An antibody Fv against a helical surface of a putative dehydratase

A glutamate projects from a helix of the putative pterin-4-alpha-carbinolamine dehydratase of Stanieria cyanosphaera, offering its carboxylate to hydrogen-bond donors and its short aliphatic stem to nonpolar side chains. An antibody Fv is modeled against this site. All structures and binding effects described here are computed, and none has been tested by experiment.

Target sequence: MFLLSQKILKFLVAFGVTLLLFNNIKIVKANAETMLMNQTEINQQIQSLSGWTTDGKKITRTFKFKDFVDAIAFVNKLVEPAEAAGHHPDLSISYNKVTVNLTTHDAGGITQKDFDLAQQITQLAE

Starting Fv: VH: EVKLLESGGGLVKPGGSLKLSCTASGINLSNWTLSWVRQIPEKRLEWVASISLIDSTNYPDSVAGRFTISRDNVRNILYLQMSSLRSEDTALYYCARGLFLDYWGQGTLVTVSS VL: DIVMTQAAFSNPVTLGTSASISCRSTKSLLDSNGITQLYWYLQKPGQSPQLLIYQLSNRASGVPNRFSSSGSGTDFTLRISRVEAEDVGVYYCAQLDEESKTFGGGTKLEIK

Folding the sequences together gives this model.
Amino acid sequence: MFLLSQKILKFLVAFGVTLLLFNNIKIVKANAETMLMNQTEINQQIQSLSGWTTDGKKITRTFKFKDFVDAIAFVNKLVEPAEAAGHHPDLSISYNKVTVNLTTHDAGGITQKDFDLAQQITQLAE
Amino acid sequence: EVKLLESGGGLVKPGGSLKLSCTASGINLSNWTLSWVRQIPEKRLEWVASISLIDSTNYPDSVAGRFTISRDNVRNILYLQMSSLRSEDTALYYCARGLFLDYWGQGTLVTVSS
Amino acid sequence: DIVMTQAAFSNPVTLGTSASISCRSTKSLLDSNGITQLYWYLQKPGQSPQLLIYQLSNRASGVPNRFSSSGSGTDFTLRISRVEAEDVGVYYCAQLDEESKTFGGGTKLEIK
């Protein structure tokens, strides 16, 4: 459900108490739905990110390093951008490989937050 | 235990140059955004430089073109190169860690005076 | 630049009572991630600033729960319940955008 009804907006203007209730419900719903990316948007953005793949629910990349020391150094660099964004990847570490998964759980799929953080993570690996 | 220690402050004449250092122990500076913030005694705090994880730098207009932030991640040292100093640059200069500025050194005093 | 405004002095408080310190920004501090990027610092006499609150309402490590912060996109309040003598100092609010960081002028906490 990607569209807001203009008739709902009209009712919000008409009733102060109803406006507050509709605003709270609509803000939560609209944020979740307007944050979700459609398949065309996902396909366009994934093409601009080297090495990332998607299953439509999350985006994923595995980074390979020279050794475990470099893999852990990379993981440590993820802390600041993830904390600042309030958005955190799922990580798996297998020796010199770090697999990064990004999704927006409270939206139920992929949002711009996932791609924004993926771009920062990609720059830290270069 | 994290420790940040600024050094290199002192008395300098207007138009002069000075390089500040911030040495760190207990953390690896390569993992953090880093900033310089200055304070005129008993007055406001003023941000003057930041360097990101990818070495992108930012400065306010008041010091842009005169101050340069840099770091040596091997030696774990943050620098502030100051040039064309003015009397209004007189302040206590702090280094601070992270996007949240969550740890500060004790500061080094720079006095710009004839 | 976003201007952060504070009164220079709080209303004086009795030890053990509550204090409130106000801060106002000229623009909303709500970011595109839905996080309000408002920060509070305490500078005790003779010390460097210390982080108290990050991202509107999160207490920094080691900060007692008698410190709390709330607000909207432009109006913010730091509350200190059960004020102690060690709480004396100057309280700064800040916004820490990547390209521009600005601090309020500071509010000195006064005890009766």

Numbering is sequential along each chain. H: and L: mark the antibody's heavy and light chains, and unprefixed residues belong to the target. The glutamate is Glu80, initially hydrogen-bonded to H:Thr33. Each step is compared with the reference, the best design so far.

Step 1 combines H:p.Leu99Tyr and L:p.Ser32Glu. H:Leu99, in CDR-H3, lies against Glu80 and hydrogen-bonds to it through the backbone, while L:Ser32 has no steady contact. Predicted binding is far weaker. No reliable pose emerges, but tyrosine may crowd the helix, or the added charge may suit this acidic surface poorly.

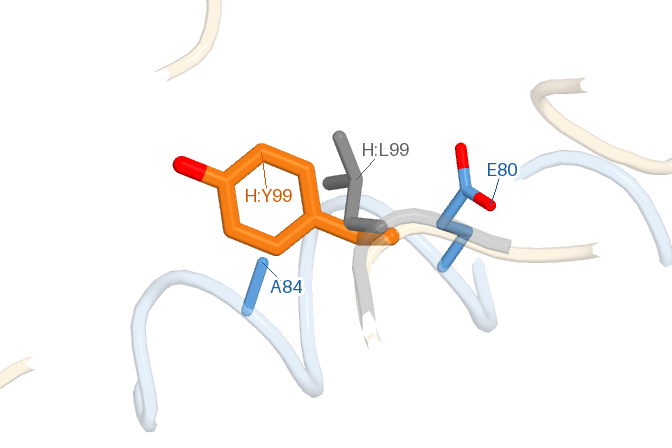
H:p.Leu99Tyr is overlaid on the reference pose near Glu80 and Ala84, with the old side chain gray, the new one orange and target residues blue. Throughout, dashed lines are the polar contacts of just the one model drawn; the text counts only contacts that most of the models share.

Step 2 pairs H:p.Leu53Asp with L:p.Ser32Gln. H:Leu53, in CDR-H2, rests on Leu124, and the serine again has no regular partner. The pair is predicted to impair binding severely, leaving the complex ill defined. A carboxylate is probably a poor substitute in a leucine-to-leucine contact.

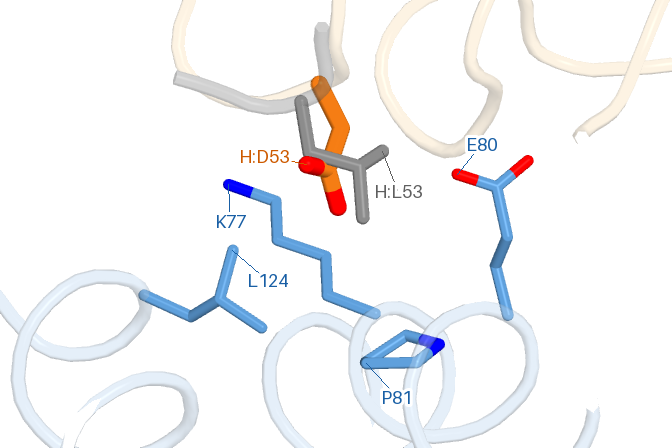
H:p.Leu53Asp is overlaid near Lys77, Glu80, Pro81 and Leu124.

Step 3 introduces H:p.Ile54His and L:p.Asn33His. The isoleucine grazes Gln123 and Leu124; the asparagine, in CDR-L1, sits against Ala85 and makes a backbone hydrogen bond with Lys113. By the model, this variant is much less likely to bind. Its placement is uncertain, and either imidazole might fit badly where a nonaromatic side chain stood.

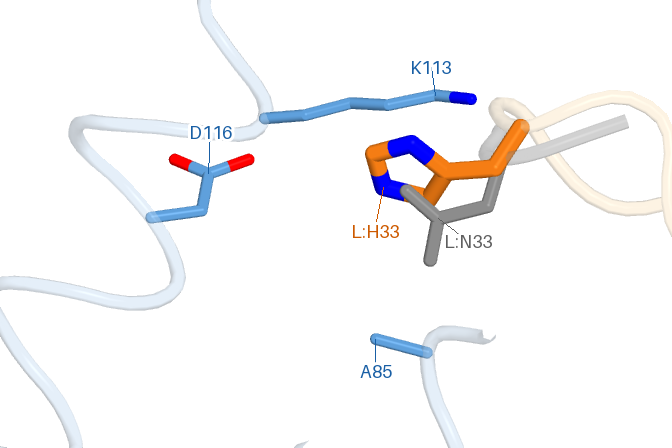
L:p.Asn33His is overlaid near Ala85, Lys113 and Asp116.

In step 4, H:p.Leu99Trp replaces the leucine on Glu80, and L:p.Gln37Asp replaces a glutamine that just reaches Ala84. The combination is predicted to be highly damaging, with no dependable pose. As in step 1, a large ring arrives with a negative charge, so crowding and repulsion cannot be told apart.

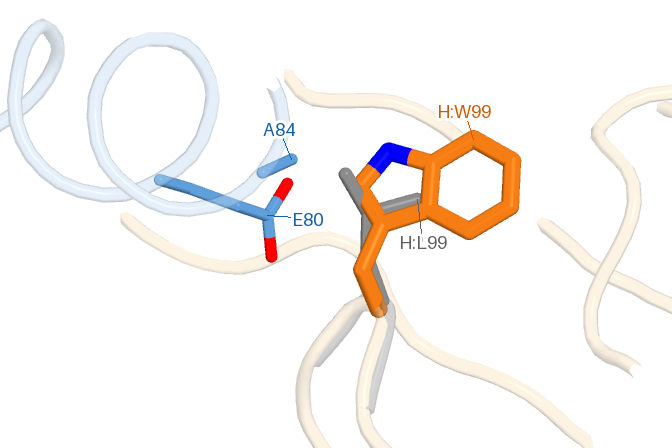
H:p.Leu99Trp is overlaid near Glu80 and Ala84.

Step 5 makes H:p.Ile54Glu and L:p.Ile35Val. Both isoleucines touch the target lightly, the first at Gln123 and Leu124, the second at Ala84, Ala85 and Gly86. Predicted binding weakens sharply, and the model finds no convincing arrangement. Glutamate may be too polar beside Leu124, although the shorter valine could also contribute.

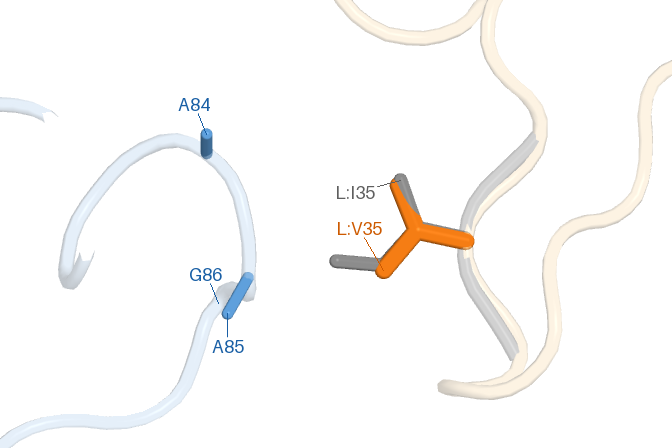
L:p.Ile35Val is overlaid near Ala84, Ala85 and Gly86.

Step 6 brings together H:p.Ser30Gly, H:p.Ile54Leu, H:p.Gly98Ala and L:p.Lys101Phe. The old heavy-chain residues skim Lys77, the Gln123 and Leu124 pair, and Glu80, respectively; the lysine has no lasting contact. The set is predicted to strengthen binding and becomes the reference. H:Leu54 now packs against Gln123 and Leu124, while the other mutated positions engage the target no more than before. H:Trp32 also gains contact with Glu80, and H:Leu53 with Pro81. Leucine, branching farther from the backbone than isoleucine, may fit this patch better, but no single mutation can be credited.

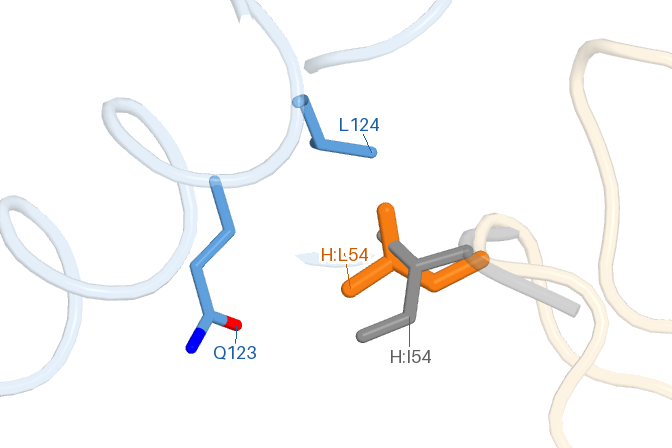
H:p.Ile54Leu is shown with Gln123 and Leu124.

Step 7 applies H:p.Asn31His, H:p.Trp32Tyr, H:p.Leu53Ile and L:p.Gln55Arg. H:Asn31 contacts Asn76, H:Trp32 covers Val79 and Glu80, H:Leu53 meets Pro81 and Leu124, and L:Gln55 hydrogen-bonds to the Ala84 backbone. The model makes binding far less likely and yields no trustworthy pose. Reshaping four contacts at once may be too much, even when some replacements are conservative.

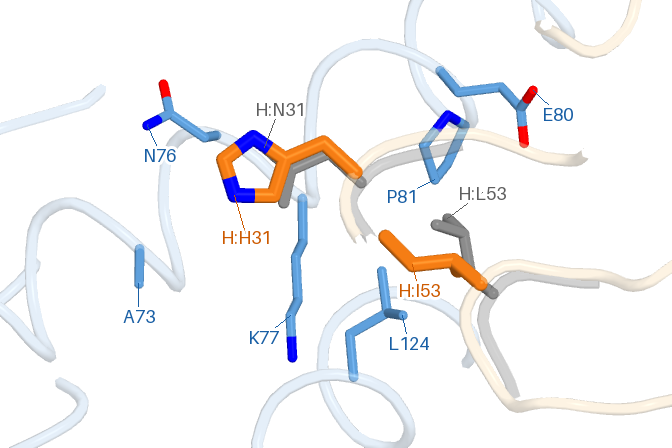
H:p.Asn31His and H:p.Leu53Ile are overlaid near Asn76, Lys77, Glu80, Pro81 and Leu124.

Step 8 tests H:p.Gly30Asn alone, where glycine brushes Lys77. The mutation is predicted to be tolerated, with essentially no change, and the reference keeps glycine. Asparagine makes the same faint contact, suggesting that this peripheral position asks little of its side chain.

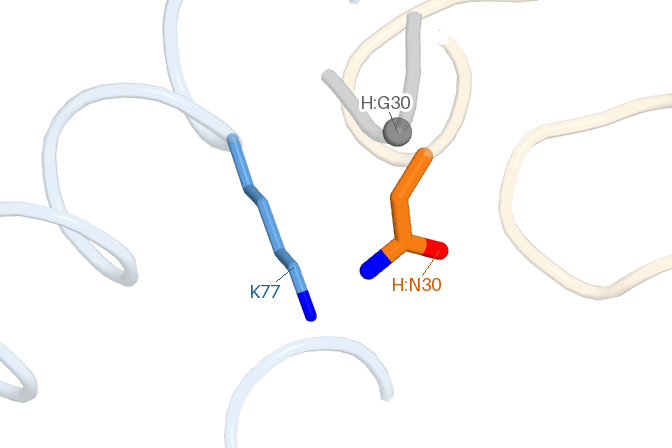
H:p.Gly30Asn is shown with Lys77.

Step 9 couples H:p.Asn28Thr in CDR-H1 with L:p.Glu99Thr in CDR-L3. Neither original residue contacts the target consistently. Predicted binding is stronger, and both mutations are carried forward. The threonines form no steady contacts either, so the interface does not explain the gain. Removing a negative charge could help against an acidic site, but that remains conjecture.

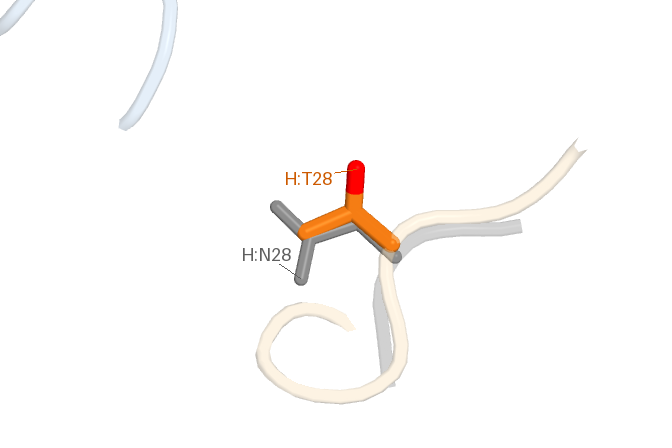
H:p.Asn28Thr is shown, with no target residue close enough to draw.

Step 10 consists of H:p.Thr33Tyr and H:p.Phe100Ile. The threonine holds Glu80 through both backbone and side-chain hydrogen bonds, and the phenylalanine lies over Glu83 and Ala84. These mutations are predicted to weaken binding greatly, and no pose can be trusted. Tyrosine would carry its hydroxyl well beyond threonine's, while isoleucine lacks the flat ring, so either could unseat the Fv.

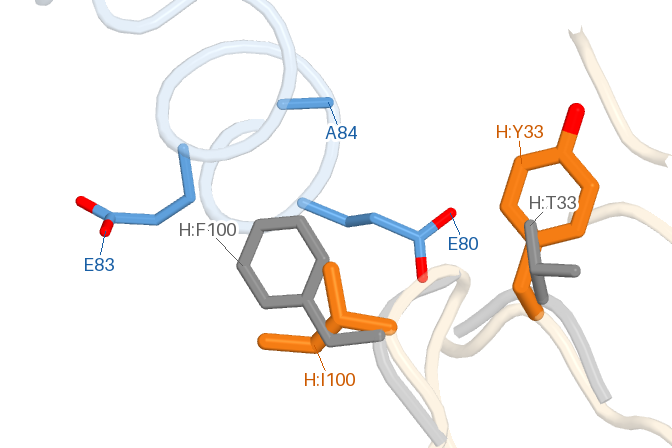
H:p.Thr33Tyr and H:p.Phe100Ile are overlaid near Glu80, Glu83 and Ala84.

Step 11 joins H:p.Leu53Asp to L:p.Asn33Lys. The leucine now contacts Lys77, Glu80 and Leu124, and the asparagine still meets Ala85 and Lys113. Predicted binding is much weaker, with the Fv's position unresolved. Each mutation may put like charges together, aspartate near Glu80 and lysine near Lys113. This second loss with H:Asp53 casts suspicion on it, although it is never tested alone.

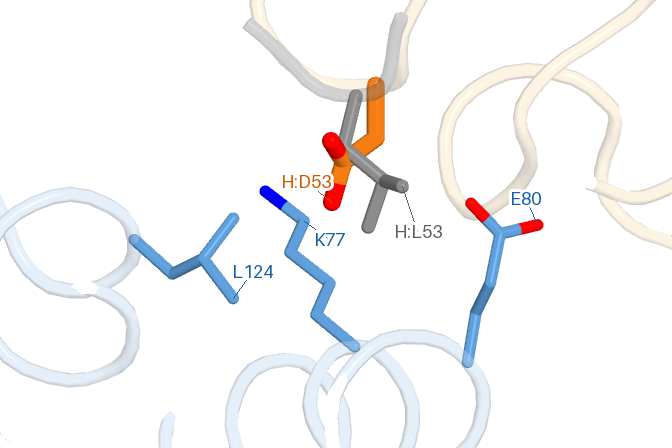
H:p.Leu53Asp is overlaid near Lys77, Glu80 and Leu124.

Step 12 makes the single mutation H:p.Leu34Met, at a CDR-H1 position with no stable target contact. It is predicted to improve binding and enters the reference. Methionine also stays off the target, but the pose shifts. H:Leu99 gains packing on Glu83 and Ala84 and gives up its backbone hydrogen bond to Glu80, while H:Asn31 loosens from Asn76 and H:Phe100 from Ala84. The effect appears indirect, perhaps through altered packing beneath the loop.

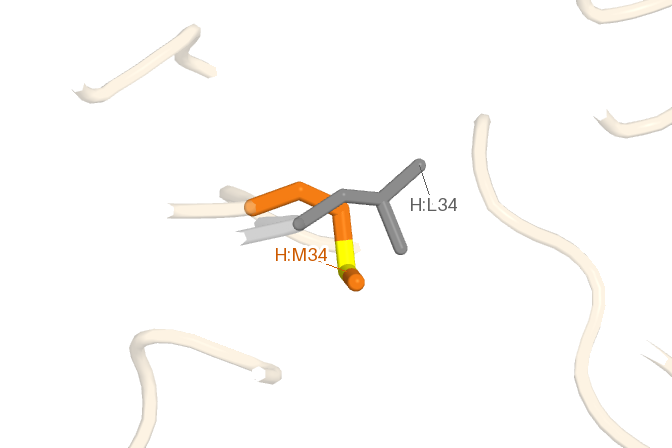
H:p.Leu34Met is shown, with no target residue within drawing range.

Step 13 combines H:p.Ser52Asn with H:p.Ala98Gly, a return to the starting glycine. Neither old residue has a steady partner in the reference. Together they are predicted to be very damaging. H:Asn52 forms no regular contact and H:Gly98 only grazes Glu80, yet the pose moves, and packing is lost between H:Leu53 and Glu80, H:Leu54 and Leu124, and H:Leu99 and Glu83. One or both positions probably help to hold the neighboring leucines in place.

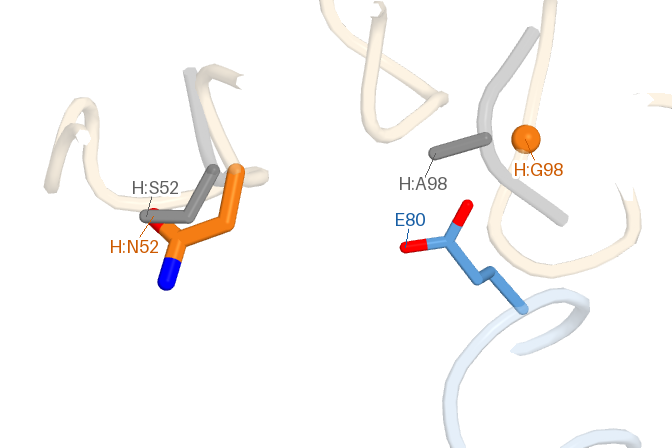
H:p.Ala98Gly and H:p.Ser52Asn are shown with Glu80, the earlier binder overlaid on the new pose.

Step 14 introduces H:p.Asn31Tyr, H:p.Trp32Tyr, H:p.Leu54Thr and H:p.Phe100Leu. The asparagine lightly touches Ala73, Asn76, Lys77 and Glu80. The tryptophan packs against Val79 and Glu80, the leucine against Gln123 and Leu124, and the phenylalanine against Glu83. This variant is far less likely to bind, by the model, and has no credible pose. Three packing side chains shrink together, plausibly removing too much nonpolar surface.

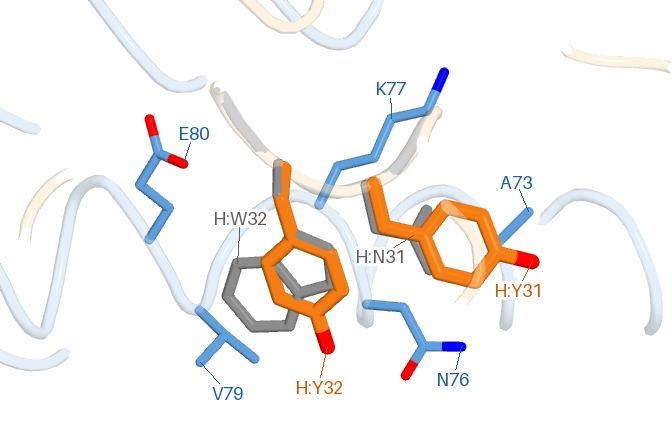
H:p.Asn31Tyr and H:p.Trp32Tyr are overlaid near Ala73, Asn76, Lys77, Val79 and Glu80.

The best design is the reference from step 12, which accumulates the mutations of steps 6, 9 and 12. Its predicted binding is far stronger than that of the starting Fv, with moderate confidence in the modeled interface.

Final Fv: VH: EVKLLESGGGLVKPGGSLKLSCTASGITLGNWTMSWVRQIPEKRLEWVASISLLDSTNYPDSVAGRFTISRDNVRNILYLQMSSLRSEDTALYYCARALFLDYWGQGTLVTVSS VL: DIVMTQAAFSNPVTLGTSASISCRSTKSLLDSNGITQLYWYLQKPGQSPQLLIYQLSNRASGVPNRFSSSGSGTDFTLRISRVEAEDVGVYYCAQLDETSFTFGGGTKLEIK

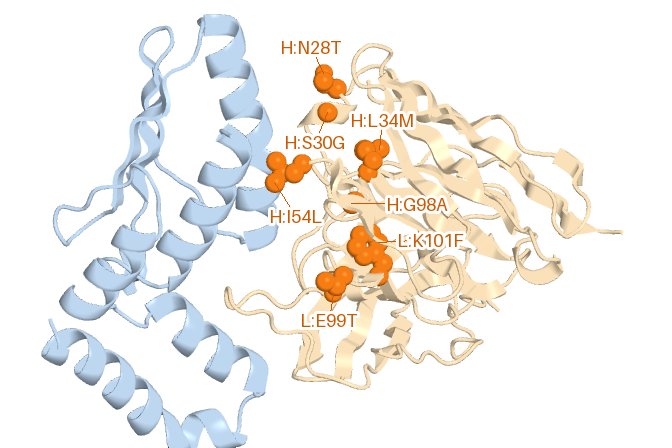
The final complex shows the target in pale blue, the binder in pale orange and side chains that differ from the start as orange spheres.

The predictions favor a binder that holds Glu80 with the small hydrogen-bonding H:Thr33 and surrounds it with nonpolar side chains. These are the broad ring of H:Trp32, which also covers Val79, and the leucines H:Leu53 and H:Leu99. H:Leu53 and H:Leu54 share Leu124, while H:Leu99 and the aromatic H:Phe100 lie on Glu83. Neutral amides suit the light-chain edge, where L:Asn33 rests on Ala85, L:Gln37 bonds to the Ala84 backbone, and L:Gln55 to the backbone of Glu83 and Ala84. Away from direct contact, the models favor H:Met34 and retaining the pair H:Ser52 and H:Ala98.

The predictions discourage charged or polar replacements at H:53 and H:54, large rings at H:33 and H:99, smaller side chains at H:32 and H:100, and new charges along the light-chain edge. Each of these warnings comes from combined mutations, so it is less certain than the predicted benefit of H:Met34, which is tested alone.